Scientist: The target is the bacterial CRISPR-associated protein Csh2: MSEIIKSEILFLYESKYNVPNGDPFTGEQRYDEETKKILISDVRIKRFIRTYLEDIENLPIYVSEKTGAGKTDAKGVLTWILSNKNPNNLKDVGKVLKEQIDVRLFGGISTLEEKEGKKLGYTNTHVQYTGPVQFALLNPSLNKVDLRMHQNTTHFKSKAENTQGSIGTTTVVPYAVNQIHGWVNSKSAEETGMTNEDLLFMLKALWYGTSGDGSSHSRSKIGQDSLLLLEIQYTQNNKKIYGVDKLITIVPNKNISSEAIRSTDDFTFNFAELNNAINSDKVIKVRYFTELENIEEELKVGHIESKFEKLQF

The starting minibinder is: MKLEELEEKLRMYMYFNYFGDEEGITYEDVKERVKPENFDKILKNMEALGDNKYLKLYKKYKEAAEKE

A model of the two together, with the target as the first chain:
């Protein structure tokens, strides 16, 4: 509770020849044509986190297909939670919601109407929690990307297709260094009951929940590897560094355009502005994680080592 | 009926895995978009996304639809 310090998060992961944030209804990768950068939504990142926390860490998750168990509307889902995920038989709906780690991290809202909740014997049925952890709505990649068209042929036919075969087209990202920008609010953490342990689980889920190892079998994660995770902790709630999302840049190697980058061998990170910001008296500590020795060595050059703490996952 | 139940499972899957956090998107919004006339386009997109859980659920739906 009082242990949560105001912080900002920068999380870098790469994607190779995949669709890191495709729209399931259009099939298109989110993309800003003016800047030539792909965009990663906060919804996509929260899903990675939730899936990891539920499937790997076995933690209680509110926004989950398992929670609904055949219910067909949001009220039915909430009623199911109150009946099946309330082992202490709490009558306060807000407290039941806060037993779910994703509610403590990201917030949540009760959909149970006050009249119906009172009839069932519940109190505090009209709650809305603002999550202490928030991510930018859209997160631009650090490099420019020329999207590639990939043609698919589906073997399934529906009556809507009138028995003709179809050829679909999907946009593919050849390579992107994705940067996710997040905020941790200490006041909201007190309200939801988020602990430092909860925050550490979320940070671990960022690192491991975005990569496609063989155990998950999600194609959207195949070709994704985490590069660097930072949590920049401030000395006071009224302190901040402006433009945290601009502190890390990439420099393509000679004769390689930003759009032609295909691996970490094609560029270097520029940490100069990040190091300047961390050395200010506004920053008390940076918690970090990386498995890449070259990135860790680059990160440590020109900064105050006493401010850095490597996370243990 | 079992077919209608499988359709609803596809909708619930889409809502909770893709839209449940998105401000301003309700289950009813997803329900309006995830219906049989859109299933082929959604399937293609989900194959491109590599969402194997959706693909397995859709296979069960397809088998049930062929029995009717």
């Amino acid at each position: 509770m009082s242990e949560i310090i105001k912080s900002e998060i920068l999380f870098l992961y790469e994607s190779k020849y995949n669709v890191p944030n495709g729209d399931p209804f259009t099939g298109e990768q989110r993309y800003d044509e003016e800047t030539k950068k792909i965009l990663i939504s906060d919804v996509r990142i929260k899903r990675f986190i939730r899936t990891y926390l539920e499937d790997i860490e076995n933690l209680p998750i509110y926004v989950s297909e398992k929670t609904g168990a055949g219910k067909t509307d949001a009220k039915g889902v909430l009623t199911w939670i109150l009946s099946n995920k309330n082992p202490n038989n709490l009558k306060d709906v807000g407290k039941v919601l806060k037993e779910q780690i994703d509610v403590r991290l990201f917030g949540g809202i009760s959909t149970l109407e006050e009249k119906e909740g009172k009839k069932l014997g519940y109190t505090n049925t009209h709650v809305q929690y603002t999550g202490p952890v928030q991510f930018a709505l859209l997160n631009p990649s650090l490099n420019k990307v020329d999207l590639r068209m990939h043609q698919n042929t589906t073997h399934f036919k529906s009556k809507a297709e009138n028995t003709q075969g179809s050829i679909g087209t999907t946009t593919v990202v050849p390579y992107a260094v994705n940067q996710i920008h997040g905020w941790v609010n200490s006041k909201s953490a007190e309200e939801t009951g988020m602990t430092n342990e909860d925050l550490l689980f979320m940070l671990k889920a960022l690192w491991y929940g975005t990569s496609g190892d063989g155990s998950s079998h999600s194609r959207s994660k195949i070709g994704q590897d985490s590069l660097l995770l930072l949590e920049i902790q401030y000395t006071q709630n009224n302190k901040k560094i402006y433009g945290v999302d601009k502190l890390i840049t990439i420099v393509p190697n000679k004769n390689i355009s930003s759009e032609a980058i295909r691996s970490t061998d094609d560029f270097t990170f520029n940490f100069a502005e990040l190091n300047n910001a961390i050395n200010s008296d506004k920053v008390i500590k940076v918690r970090y994680f990386t498995e890449l020795e070259n990135i860790e060595e680059e990160l440590k050059v020109g900064h105050i080592e006493s401010k850095f703490e490597k996370l243990q996952f | 009926m079992k077919l209608e139940e499988l359709e609803e499972k596809l909708r619930m899957y889409m809502y909770f895995n893709y839209f449940g956090d998105e401000e301003g998107i309700t289950y009813e919004d997803v329900k309006e978009r995830v219906k049989p006339e859109n299933f082929d386009k959604i399937l293609k997109n989900m194959e491109a996304l590599g969402d194997n859980k959706y693909l397995k659920l859709y296979k069960k739906y397809k088998e049930a639809a062929e029995k009717e």

Colleague: The structures and binding effects here may be plausible, but all are computed rather than measured.

Scientist: What does F16Q+K41T do, in the binder's first and third helices?

Colleague: That variant is expected to be a weaker binder. It gives up an aromatic ring and a positive charge, but neither it nor the starting design settles into a reliable pose, so contacts can't explain why. Both mutations are dropped.

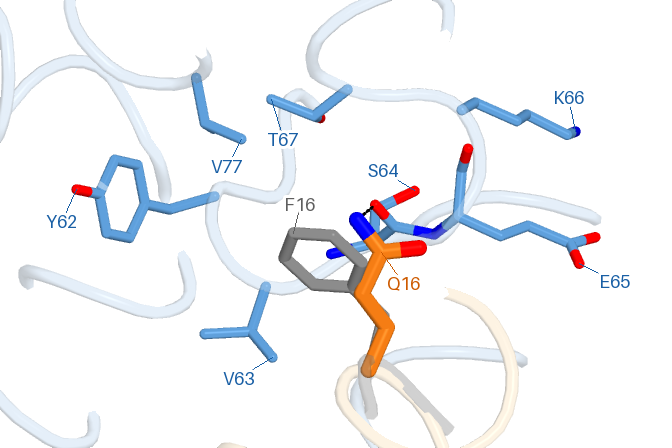
F16Q near target Val63, Ser64 and Glu65, with the old side chain gray, the new one orange and target residues blue. The close-ups each come from a single predicted structure, whose polar contacts are dashed; the text follows the consensus of the predictions, so the two can differ.

Scientist: And F16Y?

Colleague: Predicted binding is about the same. A pose does emerge, with Tyr16 against target Val63, Ser64 and Glu65 and its backbone hydrogen-bonded to target Arg47. The added hydroxyl brings no evident advantage, so Phe16 stays.

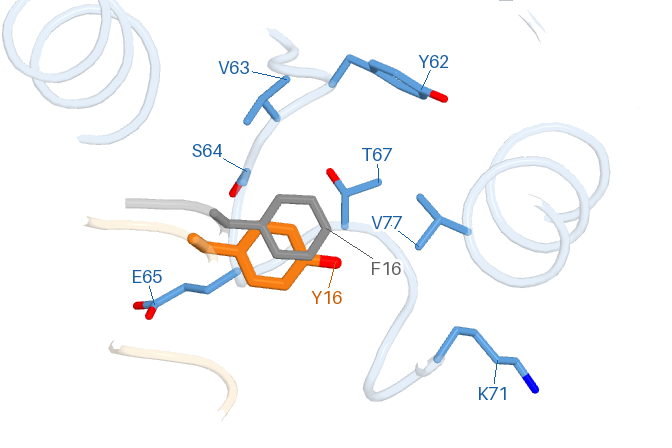
F16Y beside target Val63, Ser64 and Glu65.

Scientist: What about L49F, in the third helix?

Colleague: This is expected to be a stronger binder, and it becomes the parent sequence. Where the start had no dependable pose, Phe49 rests on target Val19, Gly22, Asp23, Pro24 and Gly27. A flat ring probably suits this loop, whose glycines leave backbone accessible.

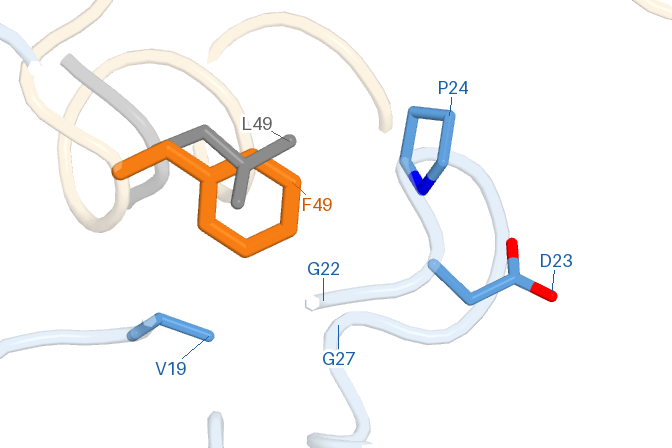
L49F with target Val19, Gly22, Asp23, Pro24 and Gly27.

Scientist: Suppose that helix gets K44F+F49L.

Colleague: We expect a weaker binder, so the parent sequence stands. Phe44 stays on target Thr154 and Gly168, trading Asn152 for Glu161. Leu49 no longer reaches target Asp23 or Gly27, and binder Lys53 loses its salt bridge to target Asp55. Reduced loop coverage may matter, though either mutation could be responsible.

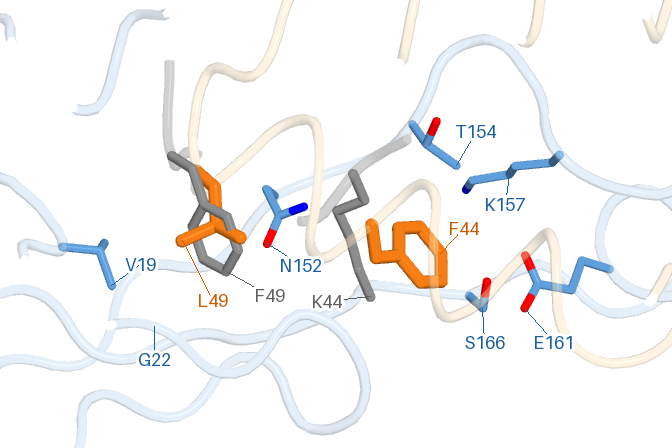
K44F+F49L among target Val19, Gly22, Asn152, Thr154 and Glu161.

Scientist: How does K62L fare, in the fourth helix?

Colleague: The prediction is a stronger binder, and Leu62 is kept. Lys62 had no consistent target contact, and leucine only grazes target Lys157, which explains little. Removing a positive charge near that lysine might help.

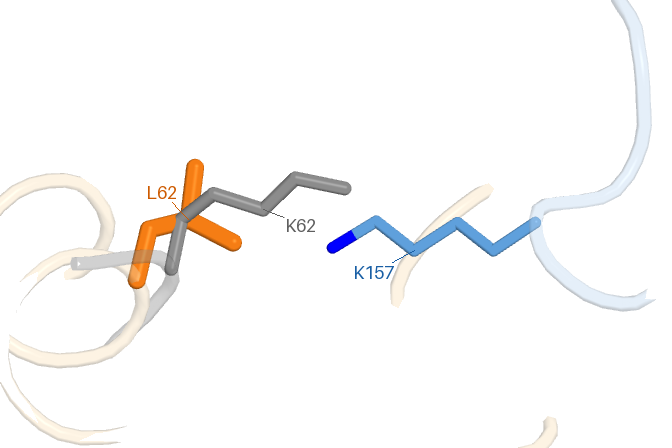
K62L near target Lys157.

Scientist: And Y13S, in the first helix?

Colleague: It is expected to be a weaker binder and is discarded. Tyr13 only brushed target Glu65 and His217, whereas serine hydrogen-bonds to Glu65. However, binder Met14 leaves target Pro24, and binder Asn45 loses its bond to the target's Phe25 backbone. The ring may help position its neighbors.

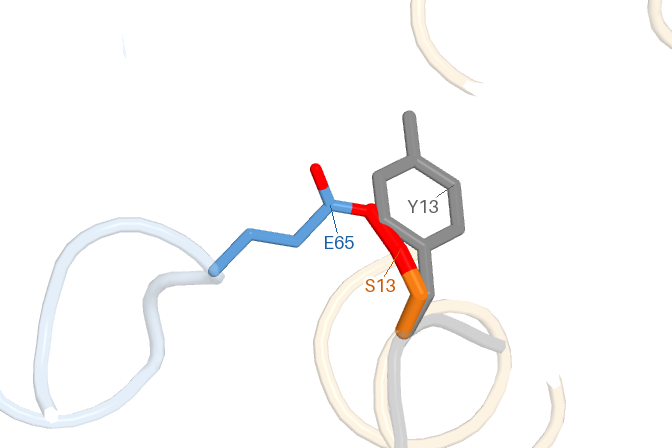
Y13S by target Glu65, with the old binder laid onto the new pose.

Scientist: What happens with G20W+D40W+E47R?

Colleague: A much weaker binder is expected, and none is retained. Loop residue Gly20 skimmed target Val63, while in the third helix Asp40 lay against target Lys157 and Glu47 skimmed target Arg219. Now there is no reliable pose. Added bulk or the loss of acids near positive residues could be to blame.

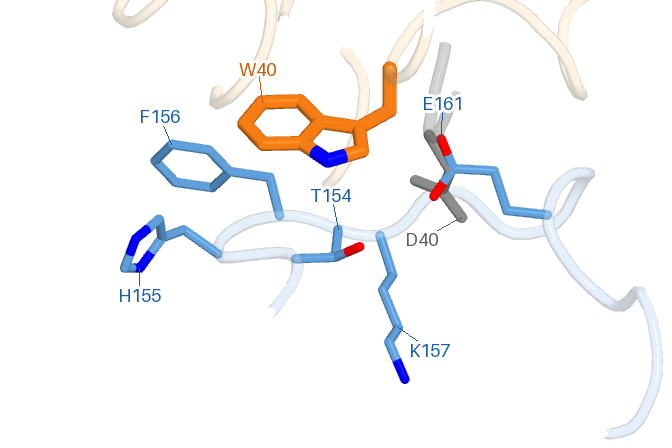
D40W near target Thr154, Phe156 and Lys157.

Scientist: How about F16Y+D40E?

Colleague: This pair is expected to be a much weaker binder, so we leave it. Glu40 keeps the contact with target Lys157 and adds hydrogen bonds to Ser158. Tyr16 covers target Val63 through Glu65 like Phe16, but lacks its backbone bond to Arg47. Binder Asn17 also releases target Glu65, and binder Phe19 leaves target Pro24, suggesting that the first helix sits less well.

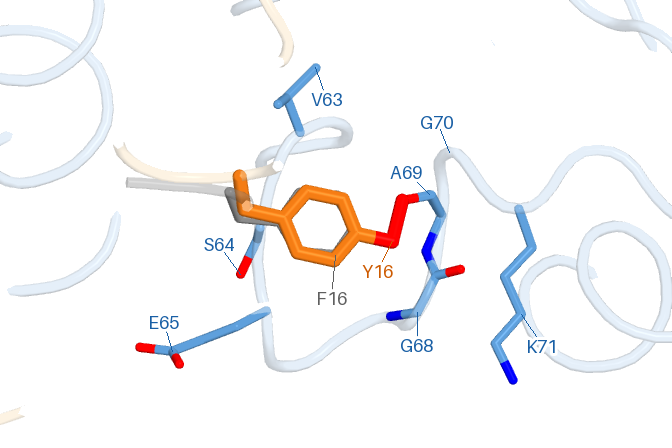
F16Y with target Val63, Ser64, Glu65 and Lys71.

Scientist: And D21Q+D51N, both in binder loops?

Colleague: Again the expectation is a much weaker binder, and both aspartates stay. Asp21 formed a salt bridge with target Arg50; neutral Gln21 instead lies on target Val43 and Arg47, bonding to the latter's backbone. Position 51 merely shifts a light contact from target Ser220 to Arg219. The missing bridge is a plausible cause, though untested alone.

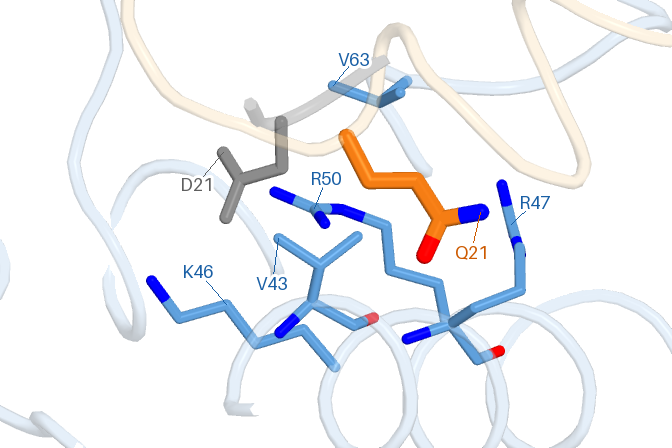
D21Q among target Val43, Lys46, Arg47 and Arg50.

Scientist: What comes of M14V+D40E+K44G?

Colleague: Together they give what is expected to be a stronger binder, the new parent sequence. In the first helix, Val14 contacts target Phe25 where methionine met Pro24. The longer Glu40 makes a salt bridge with target Lys157. Gly44 gives up lysine's packing and its bond to target Ser166, perhaps making room for binder Asn45, which now bonds to target Asn152 instead of the Phe25 backbone. No single mutation can take the credit.

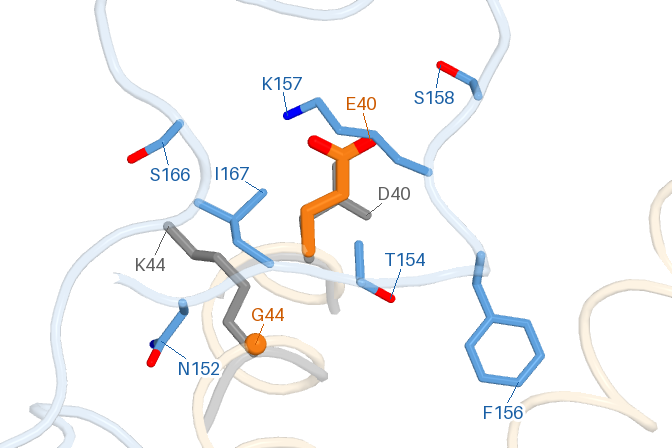
K44G and D40E near target Asn152, Lys157 and Ser166.

Scientist: What about I42D+N52Q, in the third and fourth helices?

Colleague: That should be a much weaker binder by prediction, and it is set aside. Ile42 packed against target Phe25, whereas Asp42 hardly reaches Pro24; a charge probably suits this hydrophobic patch poorly. Gln52, like asparagine, only skims the target's 217–220 loop. Binder Asp21 also loses its bridge to target Arg50.

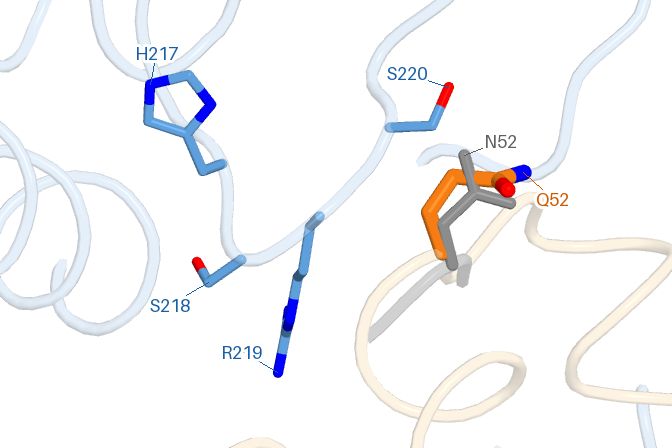
N52Q beside target His217, Ser218, Arg219 and Ser220.

Scientist: And F49W?

Colleague: Tryptophan is expected to make a much weaker binder, so Phe49 remains. Phenylalanine's fit against the target loop from Val19 to Gly27 gives way to no trustworthy pose. The site seems to accommodate a single ring better than a fused pair.

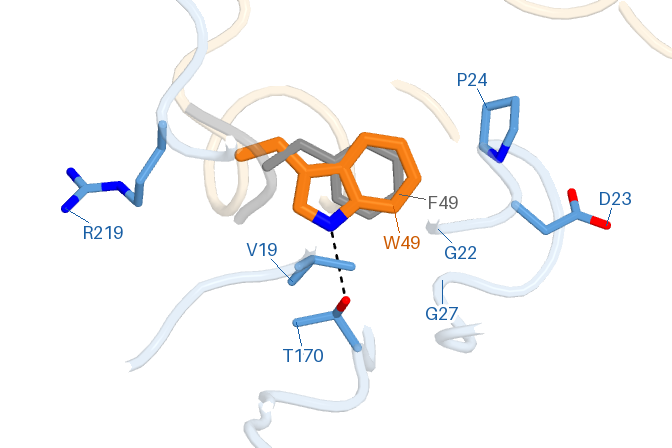
F49W with target Val19, Gly22, Pro24 and Thr170.

Scientist: What does R33W do, in the second helix?

Colleague: It too is expected to be a much weaker binder and isn't kept. Both side chains lie against target Phe25, but binder Met12 loses target Glu65 and binder Asn45 loses its bond to target Asn152. The rigid ring may shift the binder where flexible arginine adapts.

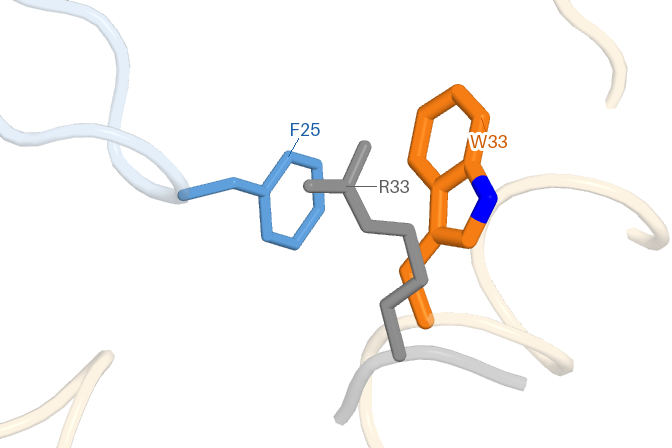
R33W against target Phe25.

Scientist: And V14F?

Colleague: The predictions point to a much weaker binder, so valine stays. Phe14 adds target Pro24 to valine's Phe25 contact, yet binder Phe19 comes off Pro24 and binder Met12 leaves target Glu65 and Gly70. The ring probably crowds a patch its neighbors already cover.

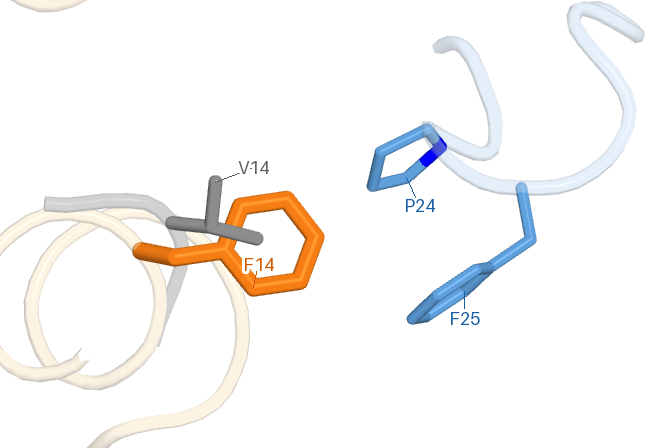
V14F beside target Pro24 and Phe25.

Scientist: How does M12E+A48V turn out, in the first and third helices?

Colleague: We expect a stronger binder, and both join the parent sequence. Met12 lay on target Glu65 and Gly70; Glu12 instead forms a salt bridge with target Lys71, which binder Glu8 and Tyr15 now also engage. Val48 extends alanine's contact with target Thr170 to His150. Charge pairing and fuller packing may both contribute.

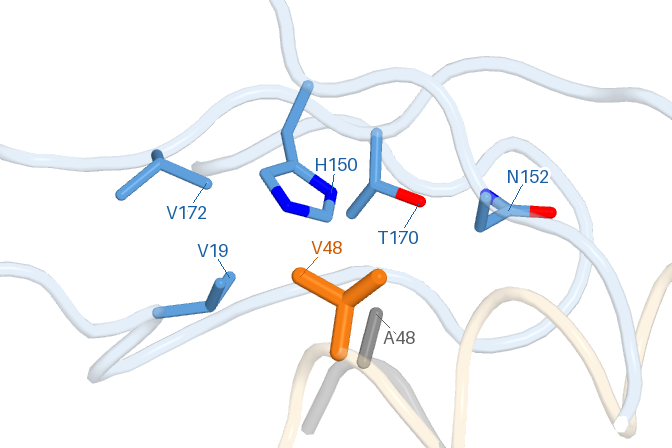
A48V near target His150, Thr170 and Val172.

Scientist: What about F16D+N17Y, in the first helix?

Colleague: A much weaker binder is predicted, and the parent sequence is unchanged. Phe16 spread across the target loop from Val63 to Lys71, while Asn17 lightly touched target Arg44, Arg47, Thr51 and Glu65. The variant has no dependable pose. Aspartate may be repelled by Glu65, and tyrosine may be too large.

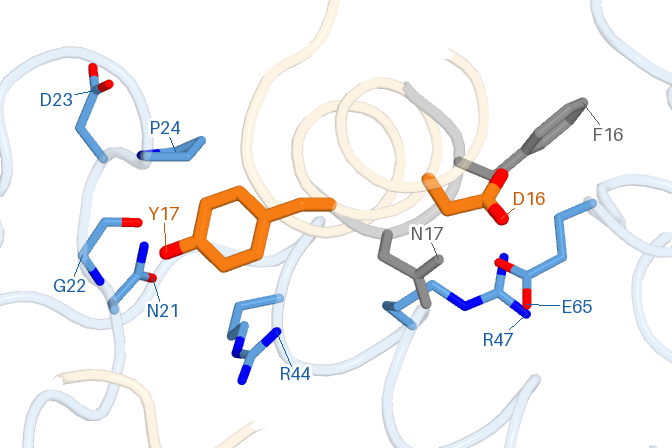
F16D+N17Y near target Arg44, Arg47 and Glu65, with the variant laid onto the earlier design's pose.

Scientist: And G20A+E32K?

Colleague: This is expected to be a stronger binder, and both are carried forward. Ala20 adds light contacts with target Val43 and Arg47 to glycine's touch on Val63. Position 32, in the second helix, has no lasting target contact either way. Alanine might stiffen its loop, but the contacts don't settle the cause.

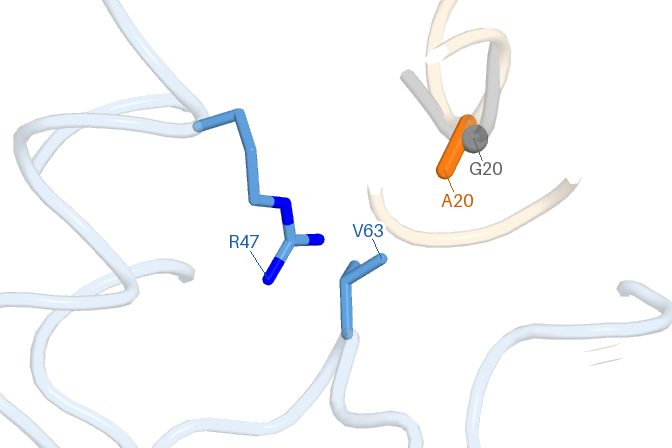
G20A near target Arg47 and Val63.

Scientist: Which design is best overall?

Colleague: That last variant, with M12E+M14V+G20A+E32K+D40E+K44G+A48V+L49F+K62L. It is expected to be a much stronger binder than the start, and its interface is confidently modelled. Its sequence is: MKLEELEEKLREYVYFNYFADEEGITYEDVKKRVKPENFEKILGNMEVFGDNKYLKLYKKYLEAAEKE

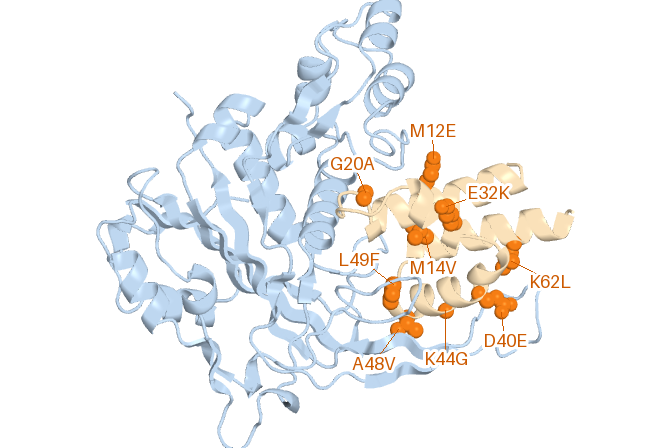
The final complex, with the target pale blue, the binder pale orange and side chains that differ from the start as orange spheres.

Scientist: So what does this target want?

Colleague: The predictions favor well-fitted packing around target Pro24 and Phe25, from binder Tyr18, Phe19, Arg33, Val34, Ile42, Met46 and especially Phe49, which does better than leucine or tryptophan. Binder Phe16 covers the target's Val63–Lys71 loop, with Tyr13 against Glu65, and Val48 meets target His150 and Thr170.

Around that packing they favor acids facing positive residues: binder Glu8 and Glu12 at target Lys71, Asp21 at Lys46 and Arg50, and Glu22 at Arg30. Binder Lys53 pairs with target Asp55, while binder Asn17 and Asn45 supply hydrogen bonds.

They disfavor large rings at binder positions 14 and 33 and serine at 13. Less certainly, since these came in combinations, they disfavor bulk at 20, polar replacements at 16 or 42, and neutralizing Asp21. A new contact often appears not to pay when neighboring ones are lost.